The target is a putative conserved transcriptional regulator of the XRE family, from Desulfovibrionaceae.

Target sequence: MNDLQTAFGDHLRFLRKAKNMTQEKLAEKSGLSVQYLGDVERGKANPTIAILEKIGSALEVSLVELFDIEDFQAHSDDLRQFVQEYVIRADSESIRRLYGIIRIISS

Starting binder sequence: MEEEIVEEAEGIQSRPLRNFILFLLYQLANVQKEKKEAKEAGDEEEEEAAEAQEEELEEALEIGIEMHKELKEQQ

Modelled complex:
């Protein structure tokens, strides 16, 4: 079970309910199926960035609000292993770009 | 060096920015795994879909730079 997807899905559900929207209404406004949106909220889907932008627009919240989640990093042991495997397999330019961006942002 | 990427991202001061970057890192790792599995299974359609997702996620890192600039300007 990926705790990051679950944490994001729980936060999305919270935001949706805070806006007094059903899953059906949010799906309609986002151009998504109700089942897919439900899967995102349950941590069972990996939404693309384009999908996240549609959801944010439909909720009238920014990406900042979408990701303002308190306990998001608490269970990152699996993430560390996954990212290590990615870094080993990705080409050198992709890794340098990734690392460079993160260092700019963390400065 | 490679072990430091997650630790570096976890050190990002802005909570929403840190969470966004961690989410992207997870998605990149996941998509790479899906791409490898699709390639081994000979599923060209799924492999192409995973490649498109990977490119989108790598481009999405630039959104993190924009968020960083916006949060800095608010200070």
């Amino acid at each position: 079970m990926n705790d990051l997807q679950t944490a994001f899905g729980d936060h999305l559900r919270f935001l949706r309910k805070a806006k007094n929207m059903t899953q059906e209404k949010l799906a309609e406004k986002s151009g998504l199926s109700v089942q897919y949106l439900g899967d995102v909220e349950r941590g069972k889907a990996n939404p693309t960035i384009a999908i996240l932008e549609k959801i944010g627009s439909a909720l009238e919240v920014s990406l900042v609000e979408l990701f303002d989640i308190e306990d998001f990093q608490a269970h990152s042991d699996d993430l560390r292993q996954f990212v290590q495997e990615y870094v080993i397999r990705a080409d050198s330019e992709s890794i340098r770009r990734l690392y460079g961006i993160i260092r700019i942002i963390s400065s | 060096m490679e072990e430091e990427i997650v630790e570096e991202a976890e050190g990002i001061q802005s909570r929403p920015l840190r969470n966004f970057i961690l989410f992207l890192l997870y998605q990149l790792a996941n998509v790479q795994k899906e791409k490898k599995e699709a390639k081994e299974a000979g599923d060209e359609e799924e492999e192409e879909a995973a490649e498109a997702q990977e490119e989108e996620l790598e481009e999405a890192l630039e959104i993190g730079i924009e968020m960083h600039k916006e949060l800095k300007e608010q200070q």

All structures here are predicted, and the effect of each change is inferred from those predictions rather than measured.

What happens when the binder's asparagine 19 is changed to tyrosine? Predicted binding is weaker, and the starting design remains the template. Asn19 hydrogen-bonds to the backbone of target Phe67 and Ile69 and lies against Phe67 and Phe72. The variant has no reliable placement, but a bulky ring probably cannot reproduce the small amide's bonds.

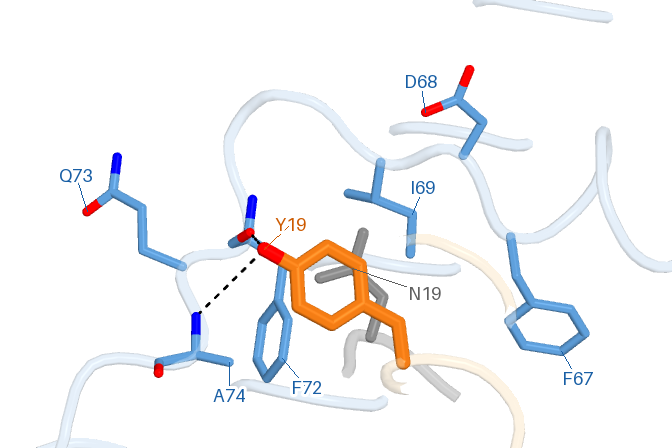
Asparagine 19 to tyrosine near target Phe67, Ile69 and Phe72, with the old side chain gray, the new one orange and target residues blue. The close-ups each come from a single predicted structure, whose polar contacts are dashed; a bond that most other predictions lack is treated as absent in the text.

How does the binder fare with methionine 1 to leucine and arginine 18 to tyrosine? The pair is computed to be unfavorable and is dropped. Neither original residue touches the target consistently, and the new complex is too uncertain to interpret, so contacts do not explain the loss.

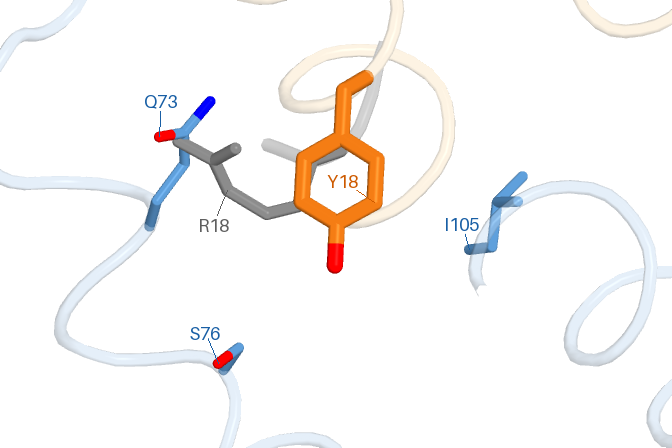
Arginine 18 to tyrosine, with target Gln73, Ser76 and Ile105.

What about alanine 60 to glutamate with isoleucine 65 to valine, both in the binder's third helix? Predicted binding is about the same, so the template stays. Glu60 meets target Ile49 as alanine did. The binder shifts, and Val65 keeps target Ile101 while also reaching Gly100 and Ile104, which suggests that a smaller branched side chain can serve here.

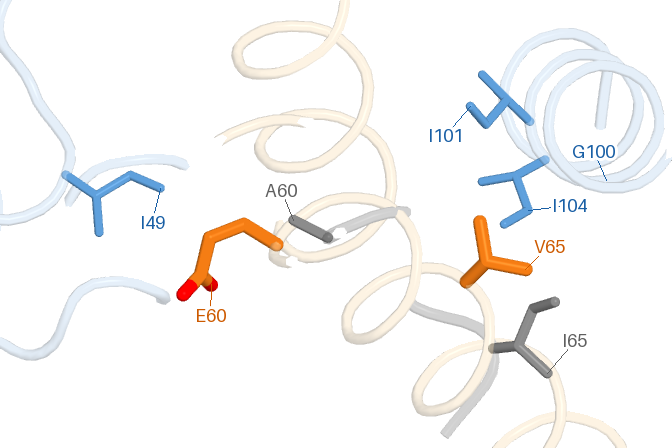
Isoleucine 65 to valine and alanine 60 to glutamate, with the old binder laid onto the new pose beside target Ile49, Ile101 and Ile104.

In the second helix, what comes of isoleucine 21 to methionine and tyrosine 26 to phenylalanine? The step is computed to be roughly neutral and is not kept. Met21 trades target Ile102 and Ile105 for Ile101 and Ile104. Phe26 gives up the hydrogen bond to target Gln5 and retains only Leu4. New contacts, such as binder Leu22 with target Leu4, may compensate.

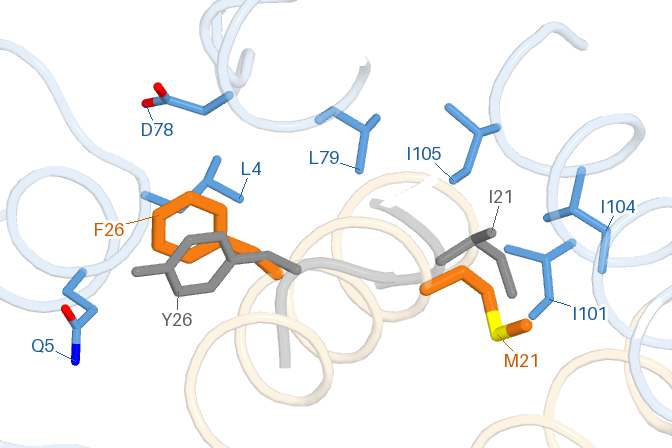
Tyrosine 26 to phenylalanine and isoleucine 21 to methionine, with target Leu4, Gln5, Ile101 and Ile104.

Does glutamate 54 to alanine make a difference? Predicted binding hardly moves, and the template is unchanged. Binder Glu54 only grazes target Tyr86 and alanine makes no lasting contact, so there seems to be little at stake.

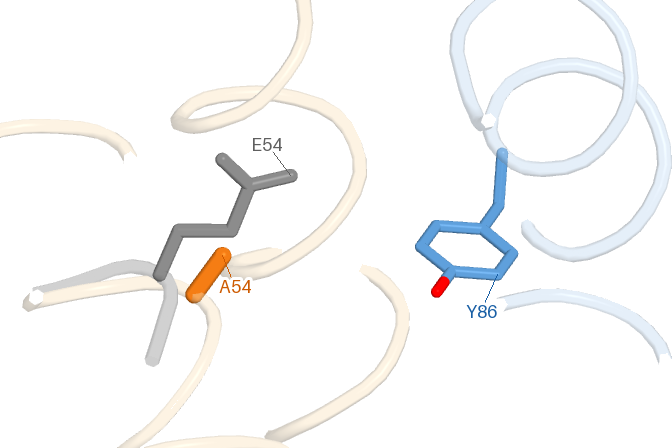
Glutamate 54 to alanine beside target Tyr86.

And glutamate 2 to phenylalanine, in the first helix? Binding is predicted to stay much the same, and the change is left behind. The glutamate has no stable partner, whereas the ring rests on target Val87. An added nonpolar contact at this end of the binder apparently need not bring a gain.

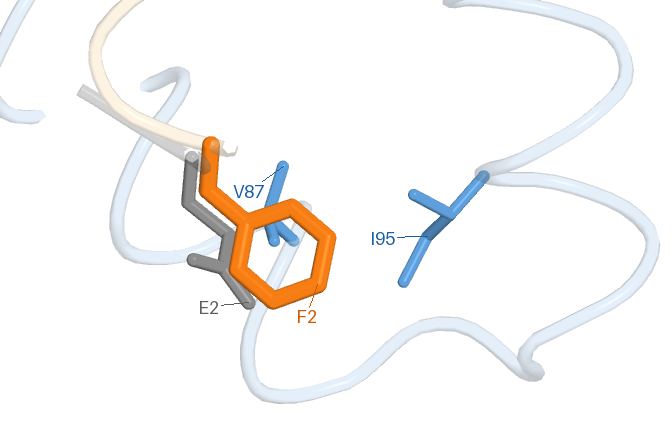
Glutamate 2 to phenylalanine, with target Val87 and Ile95.

What follows from glutamate 3 to glutamine with proline 16 to leucine? Together they are predicted to impair binding and are discarded. Binder Glu3 has no regular contact, while Pro16 nestles against target Val64, Phe67 and Asp68. No dependable pose emerges. Losing a compact, rigid residue early in the second helix is a plausible cause, though untested on its own.

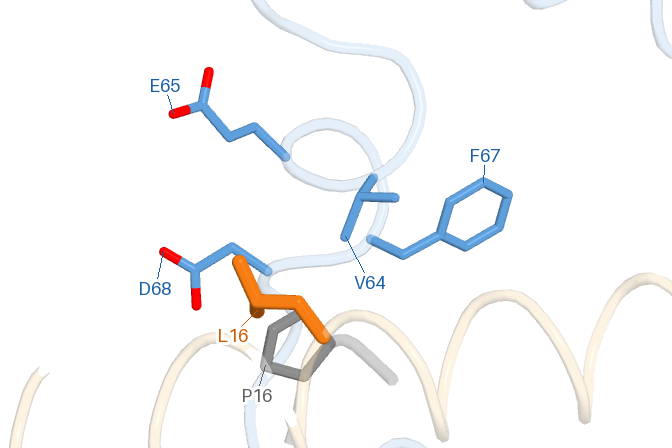
Proline 16 to leucine, with target Val64, Phe67 and Asp68.

What is the effect of phenylalanine 23 to tyrosine with glutamate 58 to asparagine? Predicted binding is much stronger, and this design becomes the template. Tyr23 stays against target Phe67 and Phe72, exchanges Phe8 for Leu52, and hydrogen-bonds to the backbone of Pro47. Asn58 preserves a hydrogen bond to target Tyr86, and binder Glu3 gains a salt bridge to target Arg80. A ring with a polar tip plausibly suits an aromatic pocket bordered by backbone, but the two changes share the credit.

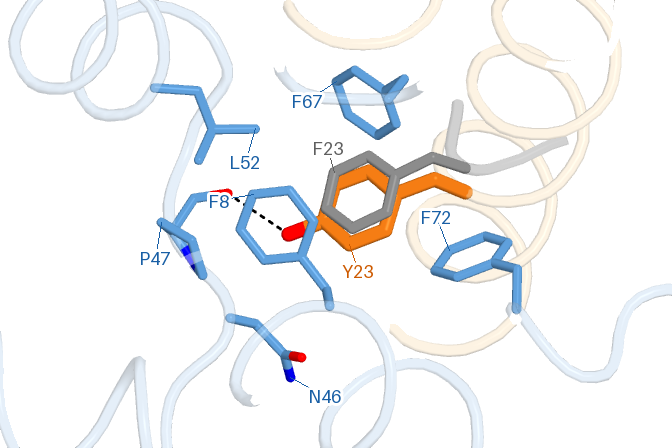
Phenylalanine 23 to tyrosine among target Pro47, Leu52, Phe67 and Phe72.

How do valine 6 to glutamate and histidine 68 to leucine play out? They are computed to be strongly unfavorable, so the template stands. Val6 sits against target Arg80, Val83 and Gln84, but Glu6 holds none of them as the binder shifts. Leu68 still touches target Ile104 but cannot make histidine's hydrogen bond to its backbone. Either loss could matter.

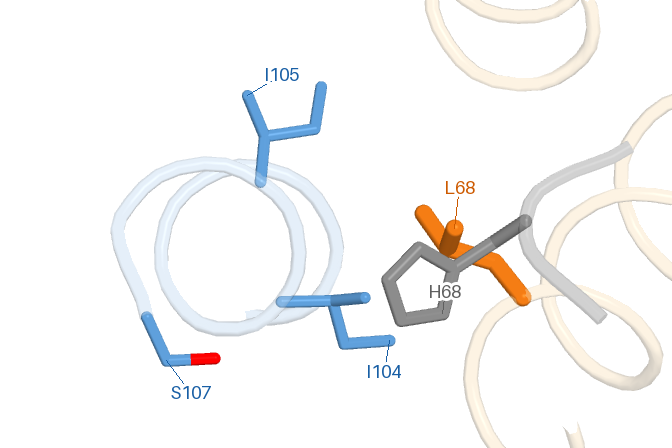
Histidine 68 to leucine, with target Ile104, Ile105 and Ser107.

What does leucine 25 to isoleucine do in the second helix? It is predicted to improve binding and is carried into the template. The side chain keeps target Phe82 and Val83 and swaps Tyr86 for Leu98. Binder Met1, Glu4 and Ile5 also gain contacts with target Ile95, Tyr99 and Leu98, respectively. Branching nearer the backbone may fit this nonpolar patch better and help seat the first helix.

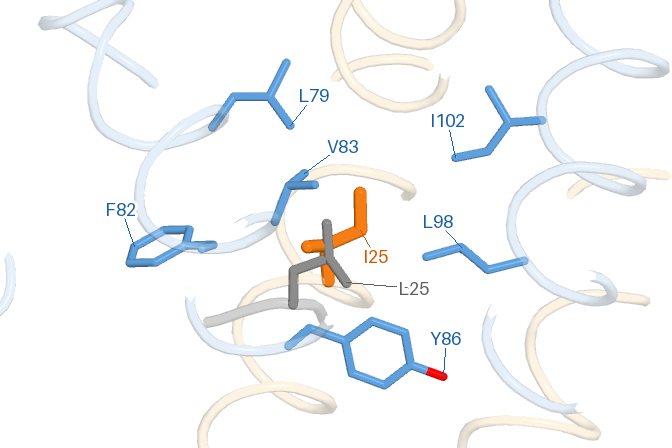
Leucine 25 to isoleucine, with target Phe82, Val83, Tyr86 and Leu98.

What if glutamate 62 is changed to aspartate? Predicted binding is far weaker, and the glutamate stays. Glu62 merely brushes target Ile101. The shorter Asp62 forms a salt bridge with target Arg97 but also comes near the like-charged Glu93. The pose shifts, and binder Met1 and Glu2 lose contacts. Repulsion, or aspartate's poorer fit in helices, may outweigh the new bridge.

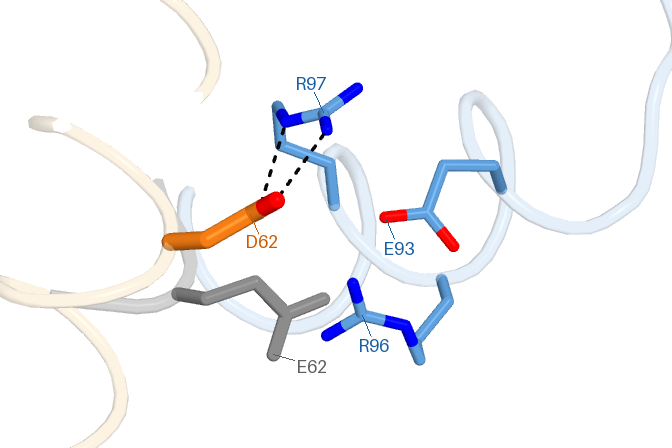
Glutamate 62 to aspartate, with the old binder laid onto the new pose near target Glu93 and Arg97.

Where do isoleucine 5 to phenylalanine and leucine 17 to isoleucine lead? The pair is predicted to impair binding severely and is set aside. Ile5 fits against target Val83, Leu98 and Tyr99, and Leu17 against Ile105. In the shifted pose neither replacement keeps a steady contact. Both are still nonpolar, so shape probably matters at one or both sites.

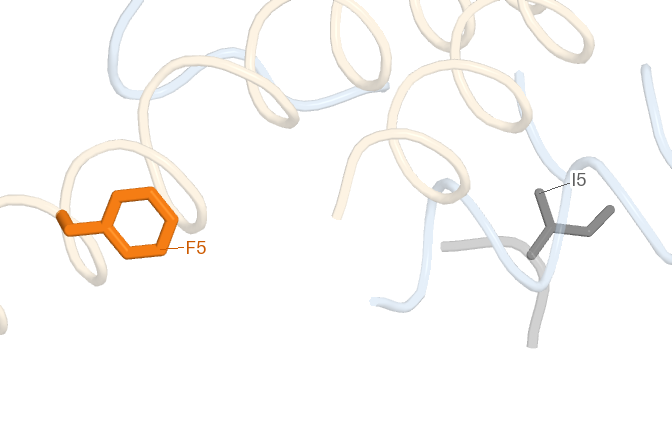
Isoleucine 5 to phenylalanine, with the old binder laid onto the new pose and no target residue close enough to draw.

What results from valine 6 to tyrosine with asparagine 19 to tryptophan? The step is computed to be highly unfavorable and is not adopted. Large rings replace the valine on target Arg80 and Val83 and the asparagine bonded to the backbone of target Phe67 and Ile69. Crowding is plausible, but the complex cannot be modelled with confidence.

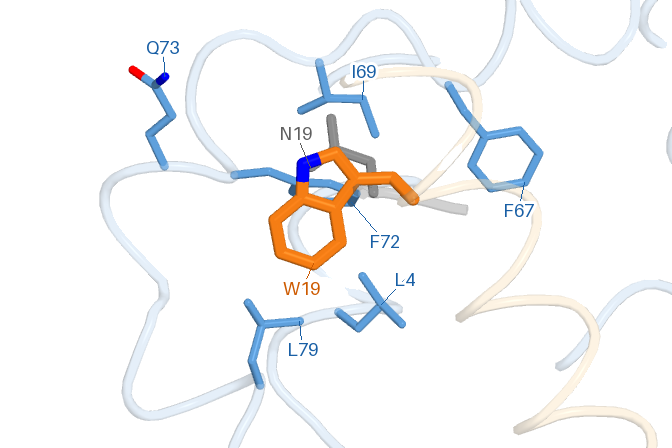
Asparagine 19 to tryptophan, with target Phe67, Ile69 and Phe72.

And valine 6 to tyrosine alone? Predicted binding is again much weaker, and the template holds. Tyr6 loses target Arg80 and Val83, the binder shifts, and its Met1 leaves target Ile95 and Tyr99. The ring seems to fit poorly where valine sits. Since this change suffices for a large loss, the previous step says little about tryptophan itself.

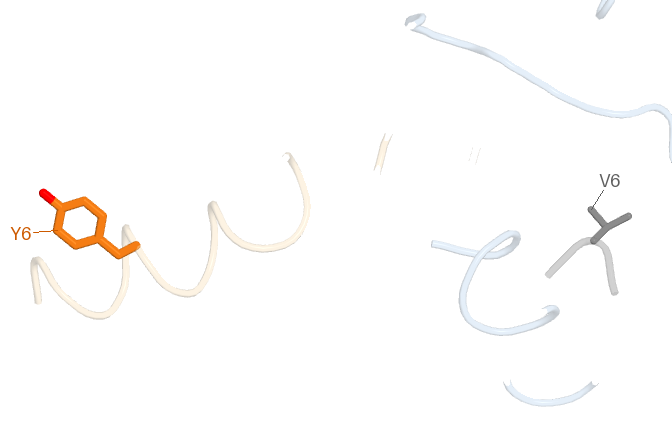
Valine 6 to tyrosine, with the old binder laid onto the new pose and no target residue within drawing range.

How does the design respond to alanine 29 to valine with isoleucine 65 to glycine? These changes are predicted to impair binding greatly and are dropped. Val29 adds target Phe82 to alanine's contacts with Glu85 and Tyr86. Gly65 gives up target Ile101 and Ile104 and scarcely reaches Ile105. Glycine removes nonpolar surface and tends to loosen a helix, though Val29 may also contribute.

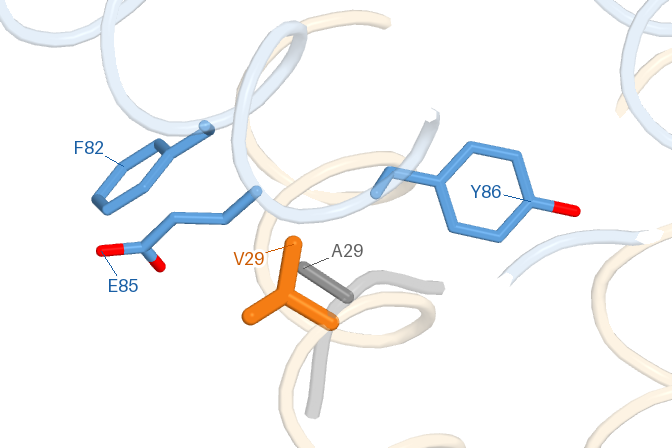
Alanine 29 to valine, with target Phe82, Glu85 and Tyr86.

What about arginine 15 to leucine, at the start of the second helix? Predicted binding is far weaker, so arginine is retained. Arg15 forms a salt bridge with target Asp68 and lies along Ile69 and Glu70. The variant yields no trustworthy pose, but leucine cannot pair with a negative charge, which suggests that this acidic loop needs a positive partner.

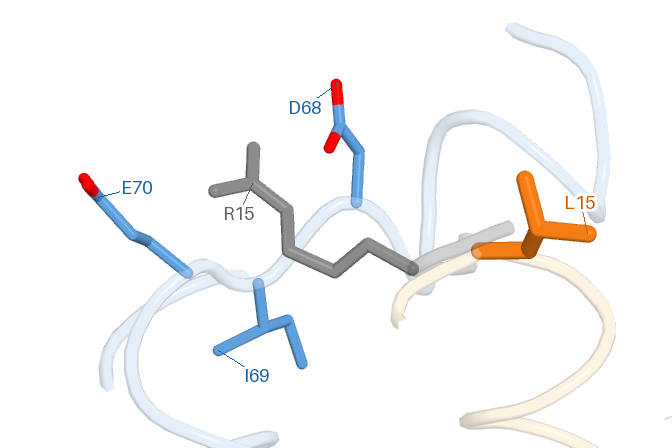
Arginine 15 to leucine beside target Asp68, Ile69 and Glu70.

What happens with proline 16 to alanine and alanine 29 to valine? The combination is computed to be very unfavorable, leaving the template as it is. Ala16 keeps target Val64 and Asp68 but loses Phe67. The binder shifts, and Val29 moves from target Glu85 and Tyr86 to Gln81 and Phe82. Both positions have been altered only in pairs, so neither can be singled out.

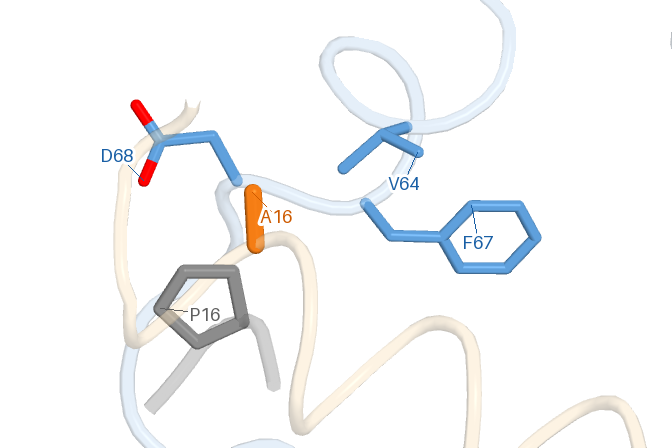
Proline 16 to alanine, with target Val64, Phe67 and Asp68.

What comes of glutamate 7 to lysine with glutamine 27 to methionine? Predicted binding is stronger, and both changes enter the template. Position 7 has no steady target contact before or after. Gln27 hydrogen-bonds to target Asn46 and the Pro47 backbone, whereas Met27 simply rests on Asn46, which now bonds to binder Tyr26. Methionine may free that partner for the tyrosine, although an indirect effect of Lys7 is also possible.

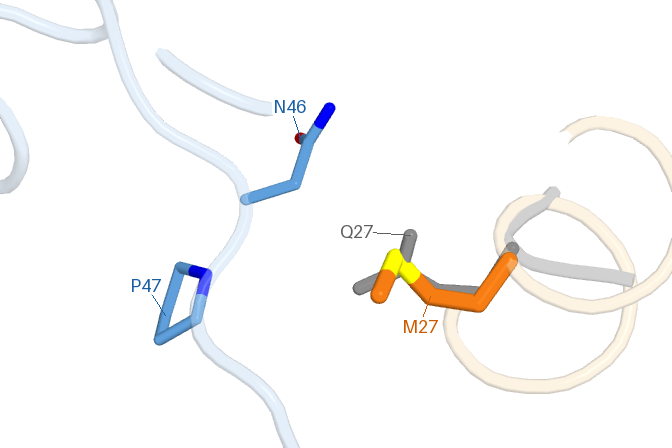
Glutamine 27 to methionine, with target Asn46 and Pro47.

How do valine 6 to tyrosine and glutamate 10 to phenylalanine fare together? They are predicted to impair binding sharply and are not kept. Tyr6 touches target Leu79 and Arg80 but loses Val83. Glu10 only skims target Leu79, while Phe10 meets Ser76. Binder Met1, Glu2 and Ala9 also lose contacts, consistent with a ring at position 6 unseating the first helix.

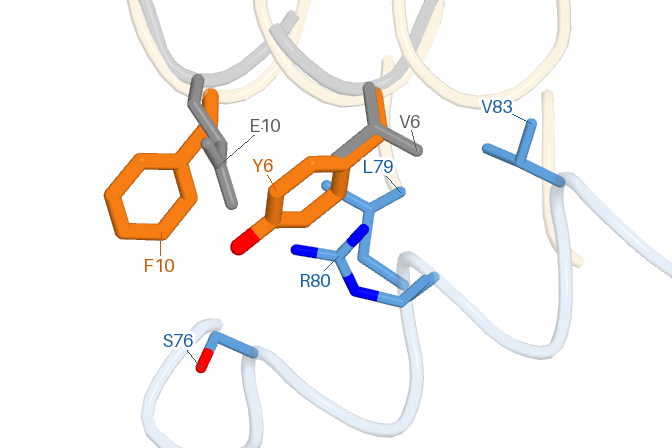
Valine 6 to tyrosine and glutamate 10 to phenylalanine, with target Ser76, Leu79, Arg80 and Val83.

Which design comes out best overall? It combines phenylalanine 23 to tyrosine, glutamate 58 to asparagine, leucine 25 to isoleucine, glutamate 7 to lysine and glutamine 27 to methionine. Its interface is confidently modelled, and its predicted binding is much stronger than the starting design's.

Final binder sequence: MEEEIVKEAEGIQSRPLRNFILYLIYMLANVQKEKKEAKEAGDEEEEEAAEAQEEELNEALEIGIEMHKELKEQQ

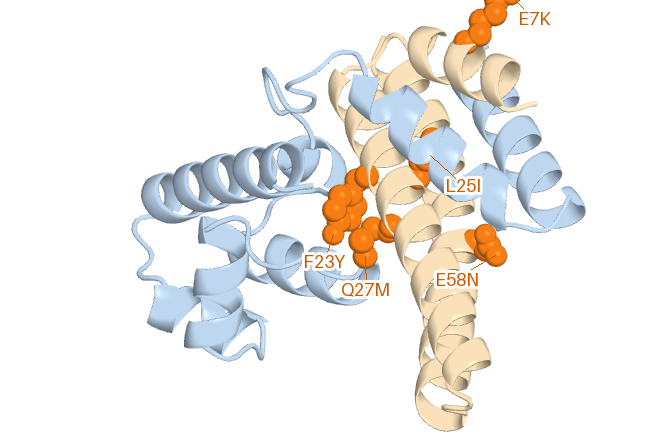
The whole final complex, with the target pale blue, the binder pale orange and the side chains that differ from the start as orange spheres.

So what does this target want from a binder? The predictions favor a second helix with a positive Arg15 facing target Asp68, a small Asn19 bonding to the backbone of target Phe67 and Ile69, and Ile25 on target Phe82, Val83 and Leu98. With less certainty, since the evidence comes from paired changes, they favor Pro16, Tyr23 bonding to the target's Pro47 backbone, and Met27 beside target Asn46.

On the flanking helices, they favor branched nonpolar residues: Ile5 and Val6 around target Val83, and isoleucine or valine at position 65 against target Ile101 and Ile104. They disfavor tyrosine at binder positions 6 and 19, leucine at 15 and aspartate at 62, and possibly valine at 29 and glycine at 65. Across these steps, a new contact tends to bring no predicted gain when it costs the first helix its hold on the target.